# Nanobody edits against the high affinity nerve growth factor receptor

The target was the high affinity nerve growth factor receptor from Araneoidea, possibly a single domain of it.

Target sequence: MLPIRWMAPESITYGKFSLESDVWAYGVVLWEIFTLGKQPYYGHSNDEVVKLILQGILLSPPENSPPFICALMAGCWKTEVKDRFTFPEVYDMISPHIPDSRLVATPSQEDSDLRMDNENYLLPTGVTVLT

Starting nanobody, numbered sequentially: QVQLQESGGGLVQAGGSLRLSCAASGSISSNYAMTWYRQAPGKQREWVATMTSSGKPNYASSVEGRFTLSRDNAKNTVYLQMNSLKPEDTAVYYCNLRQGRRGYWGQGTQVTVSS

Structure prediction before any mutation:
Amino acid sequence: MLPIRWMAPESITYGKFSLESDVWAYGVVLWEIFTLGKQPYYGHSNDEVVKLILQGILLSPPENSPPFICALMAGCWKTEVKDRFTFPEVYDMISPHIPDSRLVATPSQEDSDLRMDNENYLLPTGVTVLT
Amino acid sequence: QVQLQESGGGLVQAGGSLRLSCAASGSISSNYAMTWYRQAPGKQREWVATMTSSGKPNYASSVEGRFTLSRDNAKNTVYLQMNSLKPEDTAVYYCNLRQGRRGYWGQGTQVTVSS
Repeated sequence: MLPIRWMAPESITYGKFSLESDVWAYGVVLWEIFTLGKQPYYGHSNDEVVKLILQGILLSPPENSPPFICALMAGCWKTEVKDRFTFPEVYDMISPHIPDSRLVATPSQEDSDLRMDNENYLLPTGVTVLT
Repeated sequence: QVQLQESGGGLVQAGGSLRLSCAASGSISSNYAMTWYRQAPGKQREWVATMTSSGKPNYASSVEGRFTLSRDNAKNTVYLQMNSLKPEDTAVYYCNLRQGRRGYWGQGTQVTVSS
């Protein structure tokens, strides 16, 4: 049984499974998190979902998703592997939004300013605090 | 240690353009990402754009098509070209540099777009 709803177009068409297709699946998992566990492509049969994916018809980011999350999903779901995010690029998109875990001997002055903002924005819609 | 210096903010009429710079100095590797945020008075800080360490620019939908990132690796500087500015773009703009697990912030530069 193939997990069609999490599969990249090249996995469906050519049976290619790679780090690049894992990035696509990561985007779908991210979508599930921000929808609080909705089924991807709800209301469509597996055959319909295959057609949607191959036509480039994408899942929509949930209403009120943070803009960087919307950009993450869009970058994960590029049809062409060369245009798709790599996992290092996913890290670059996420990490500015997460408090630094730096070992402190001489912290930068700007680290204190980060504490006000970062803890509230990695949660699904309707949850405002993660500590 | 890394220090960031933002510049290029100011007052501009709606429809105008500004170019922000974020210049990094100190112990800079070739493998850094740079992110622009903005914060208007009374509002939460919002993500504007990220230049990944691989050089790939990414934008919030609210600015895509109007703002353009570019990078000068020789100067360790990332630029944000802001065209077709709207009053809604009025904010303090901050850059963040991330290198490994460490993040560094600039002081912010004010952009004011008059109607």

All structures, and every verdict on whether an edit strengthened, weakened or maintained binding, were computed rather than measured.

## N58F and R102G

With N58F and R102G, predicted affinity fell sharply. In CDR2, phenylalanine lay against target F85 and M93, as asparagine had, while CDR3 position 102 had no stable contact either way. The binder shifted, and its K56 lost hydrogen bonds to the target backbone. The ring may have been too bulky, though neither edit was tested alone.

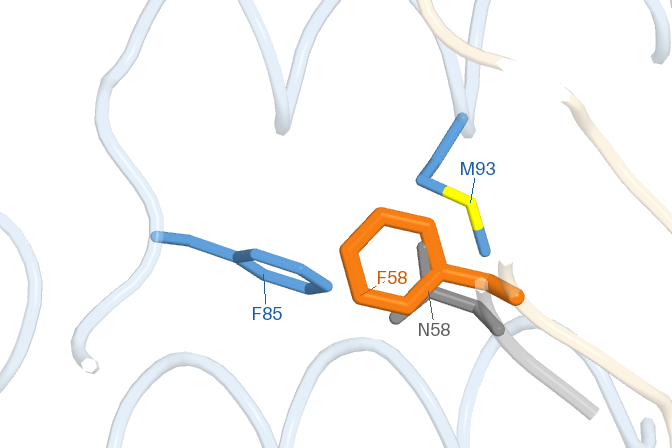
N58F beside target F85 and M93, with the old side chain gray, the new one orange and target residues blue. Throughout, dashed lines are the polar contacts of just the one model drawn; a bond that most other predictions lack is treated as absent in the text.

## M34T and K56R

M34T with K56R was expected to help, and this mutant became the running best. CDR1 position 34 stayed off the interface. In CDR2, arginine kept lysine's contacts: hydrogen bonds to the backbone of target D83 and R84, packing against F85 and E89, and a salt bridge with E89. The pose moved, but these unchanged contacts did not explain the gain.

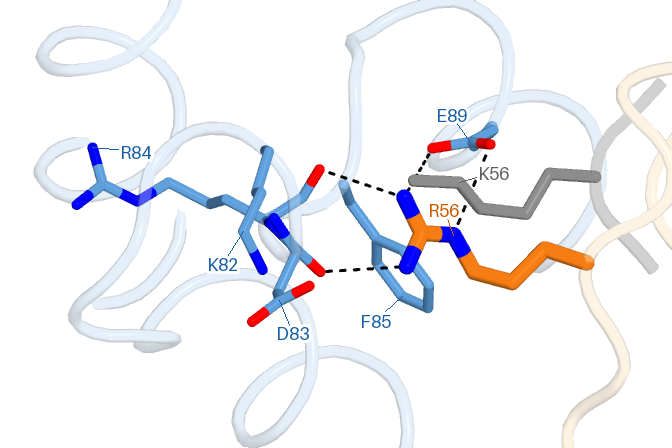
K56R with target K82, D83, R84, F85 and E89.

## Y59H

Y59H left predicted affinity about level and was not kept. The CDR2 tyrosine had only grazed target A71, and histidine made no lasting contact, suggesting a peripheral position.

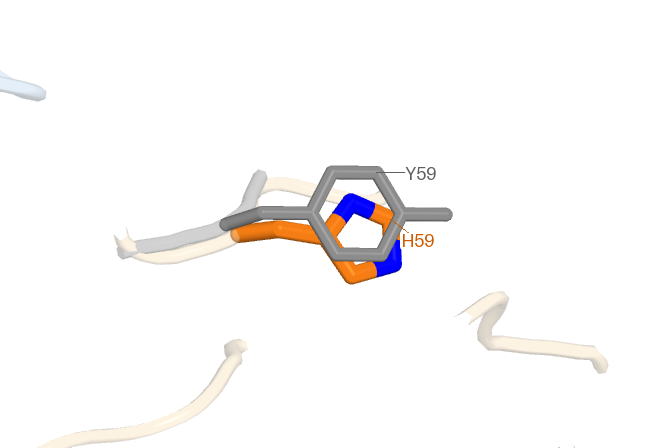
Y59H, with no target residue near enough to draw.

## N58M and R98S

Predicted affinity dropped for N58M with R98S. Methionine retained the contacts with target F85 and M93. In CDR3, arginine had packed against target Y91 and S95 and hydrogen-bonded to S95, whereas the short serine hardly reached S95. That lost reach was a plausible cause, though not an isolated one.

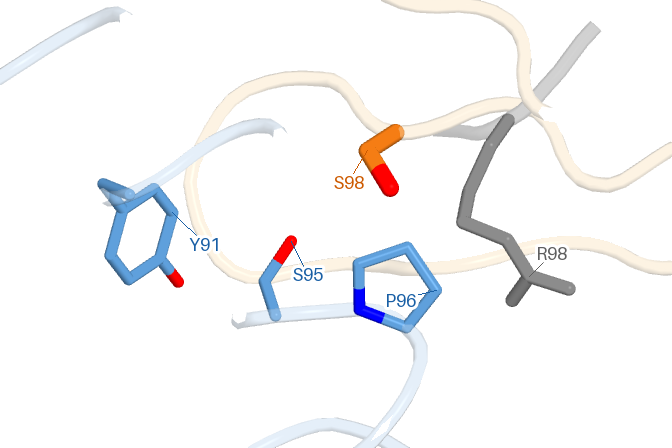
R98S with target Y91, S95 and P96.

## S53R, R98Y and G100W

Together, S53R, R98Y and G100W were expected to hurt. In CDR2, R53 traded serine's side-chain hydrogen bond to target D92 for a salt bridge. However, binder Y98 lost the bonds to target S95 while gaining one to Y91, and W100 lost glycine's backbone bond to Y91. The CDR3 losses may have outweighed the new charge pair.

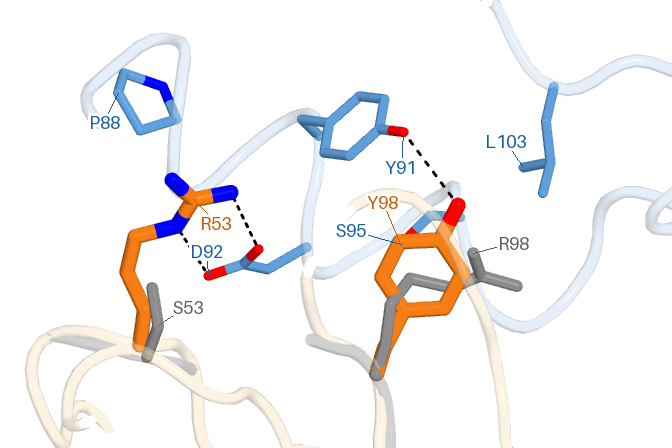
R98Y and S53R near target P88, Y91, D92 and S95, with the old binder laid onto the new pose.

## N58G, R101G and G103S

The mutant carrying N58G, R101G and G103S rose in predicted affinity and became the running best. Glycine 58 gave up most of asparagine's packing, and CDR3 positions 101 and 103 only skimmed the target. As the binder resettled, its T52 reached target M93, and its R56 added contacts with K82 and D83, although other contacts were lost. Removing side chains may have allowed a better fit, but no single edit could be credited.

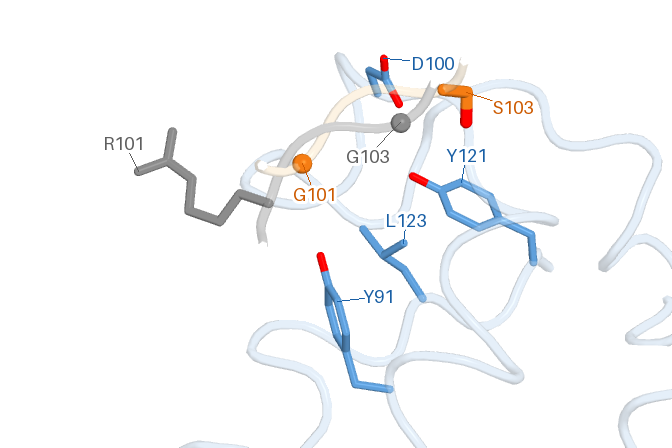
R101G and G103S near target Y91, D100, Y121 and L123.

## A33P

A33P made no appreciable difference to predicted affinity and was set aside. Proline rested against target D92 just as alanine had, so this CDR1 site seemed to tolerate either compact side chain.

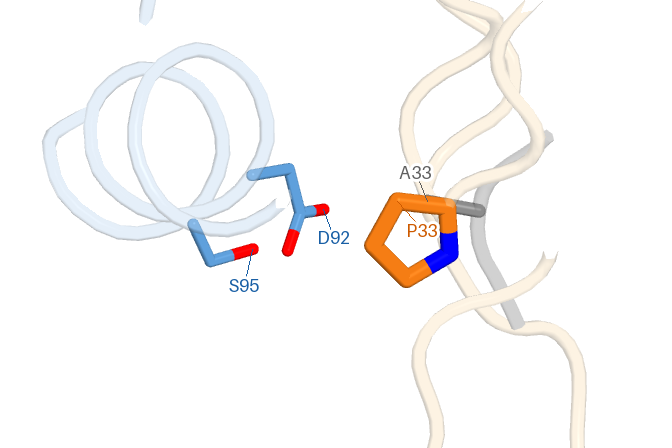
A33P with target D92 and S95.

## S54Y and S103F

A steep fall in predicted affinity followed S54Y with S103F. In CDR2, tyrosine packed against target P88 and E89 but lost serine's hydrogen bond to E89. Phenylalanine 103 pressed against target S95, P96 and L103. The pose shifted, and binder T52 and R56 lost their recently gained contacts, so the rings may have displaced more than they contributed.

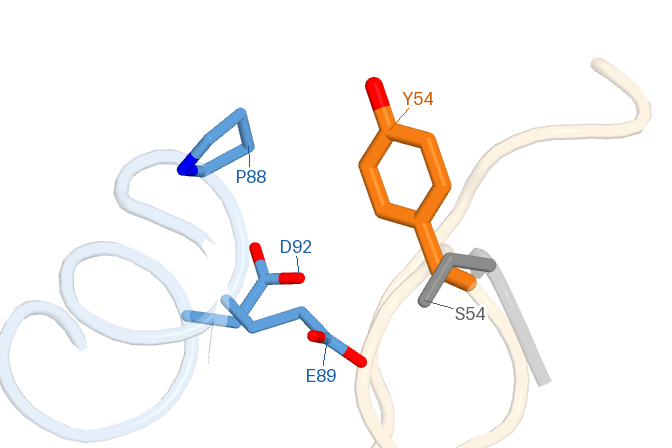
S54Y with target P88, E89 and D92.

## A33K

A33K was expected to hurt. Lysine added a salt bridge with target D92 and packing against P96, but the binder moved, and its R98 lost contact with P96 and exchanged hydrogen bonds. Since alanine and proline both fitted, lysine's length probably cost more than its charge returned.

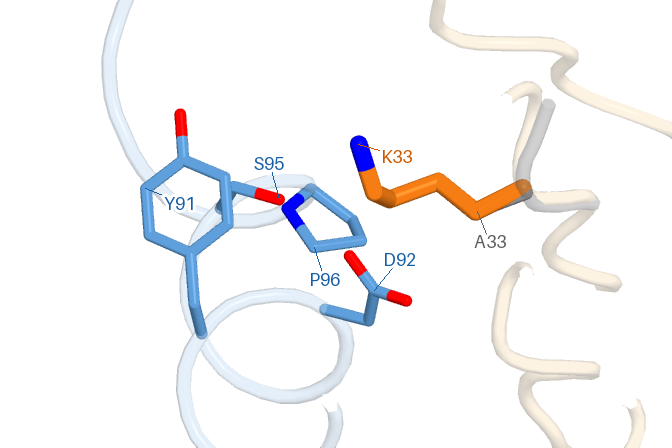
A33K with target Y91, D92, S95 and P96, with the old binder laid onto the new pose.

## G58V

Predicted affinity rose with G58V, making this mutant the running best. Glycine had scarcely met target M93, whereas valine packed against both F85 and M93. A compact nonpolar side chain apparently suited this hydrophobic patch, even though binder T52 and R56 gave up their extra contacts.

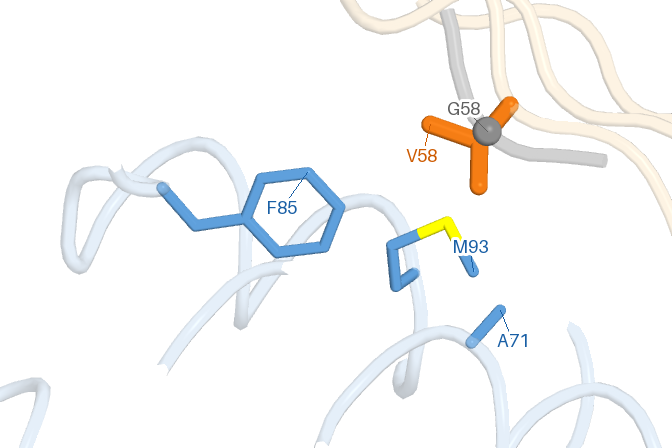
G58V with target A71, F85 and M93.

## V58M, G101R and S103G

Combining V58M, G101R and S103G was expected to hurt badly. Methionine reached target A71 as well as F85 and M93. The other edits restored the starting CDR3 residues, which touched the target only lightly, and binder R98 lost its hydrogen bond to target Y91 while regaining one to the S95 backbone. The contacts did not clearly account for so large a decline.

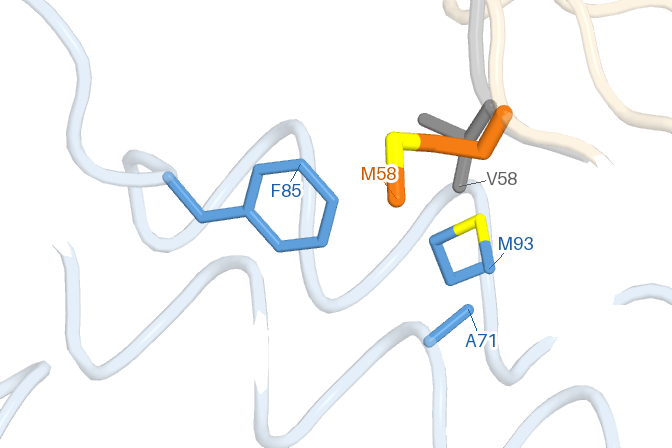
V58M with target A71, F85 and M93.

## R56I and S103H

R56I with S103H sent predicted affinity far down. Isoleucine, uncharged and lacking side-chain donors, lost the salt bridge with target E89 and the bonds to the D83 and R84 backbone. Histidine 103 packed against target S95 and P96, while binder R98 lost its packing against S95. Either edit could have contributed.

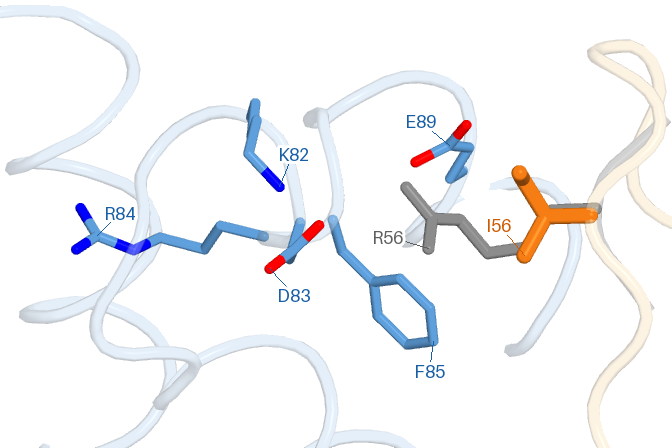
R56I with target K82, D83, R84, F85 and E89.

## R56I and R98Y

For R56I paired with R98Y, predicted affinity fell heavily. Isoleucine again only brushed target E89. Tyrosine kept arginine's hydrogen bond to target Y91 but lost the bond to S95 and a salt bridge with D100. Removing both charge pairs was the likely cost.

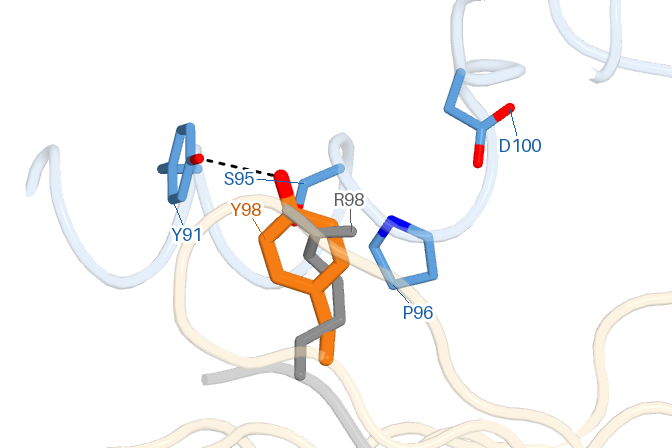
R98Y with target Y91, S95, P96 and D100.

## R56G and G101N

R56G and G101N were expected to hurt greatly. Glycine retained none of arginine's contacts with target D83, R84, F85 and E89. Asparagine 101 gained a hydrogen bond to target Y91, evidently too little to compensate.

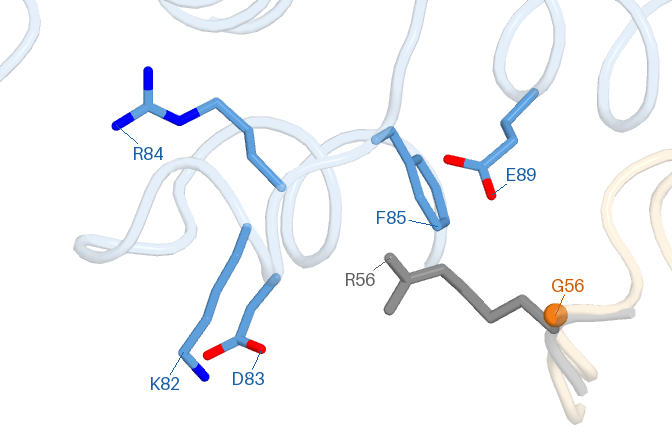
R56G with target K82, D83, R84, F85 and E89.

## S53W, R56G and R98F

Predicted affinity plunged with S53W, R56G and R98F. The binder could not be placed reliably, so its new contacts were unknown. The edits removed side chains that had bonded to target D92, E89, Y91, S95 and D100, probably leaving too few polar anchors.

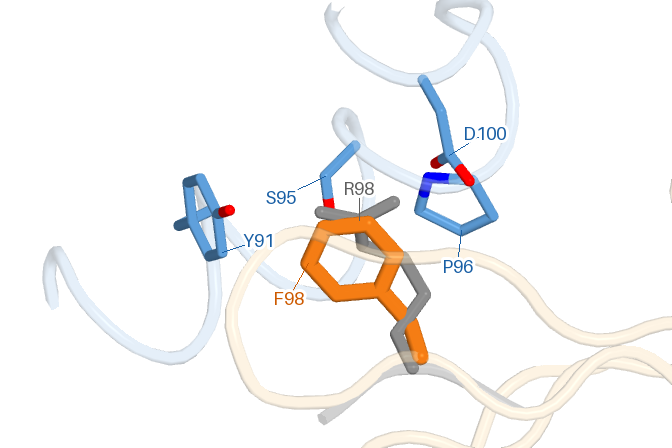
R98F near target Y91, S95, P96 and D100, with the mutant laid onto the earlier design's pose.

## What the predictions favored

The overall best was the G58V mutant, differing from the start by M34T, K56R, N58V, R101G and G103S. Its predicted affinity was far higher than the starting nanobody's, and its interface was modelled with confidence.

Final sequence: QVQLQESGGGLVQAGGSLRLSCAASGSISSNYATTWYRQAPGKQREWVATMTSSGRPVYASSVEGRFTLSRDNAKNTVYLQMNSLKPEDTAVYYCNLRQGGRSYWGQGTQVTVSS

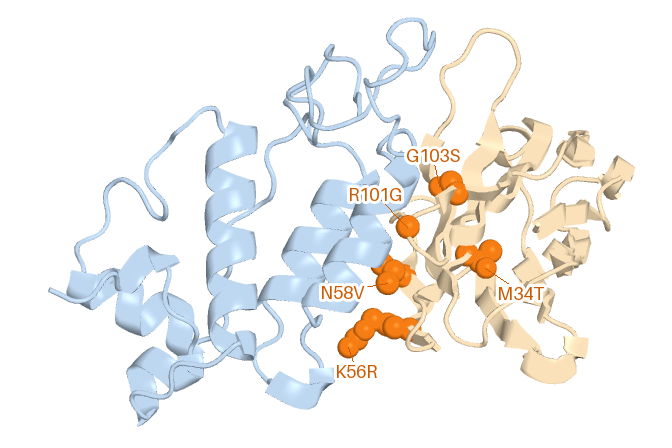
The whole final complex, with the target pale blue, the binder pale orange and side chains that differ from the start as orange spheres.

The predictions favored long, positively charged hydrogen-bond donors at binder positions 56 and 98. R56 engaged target E89 and the D83 and R84 backbone, while R98 engaged target Y91, S95 and D100. Every mutant that removed either charge fared worse, although all carried other edits too.

Compact residues suited the other sites: valine at 58 against target F85 and M93, alanine or proline at 33 against D92, and serines at 53 and 54 bonding to D92 and E89. The binder's unedited framework supplied Y37 against target P96 and H97, and W47 against P67, F68, A71, M93 and H97.

The predictions argued against lysine at 33 and, less directly because edits were combined, against large side chains at 53, 54, 58, 100 and 103. Extra packing or a new salt bridge often failed to compensate when existing contacts were disturbed.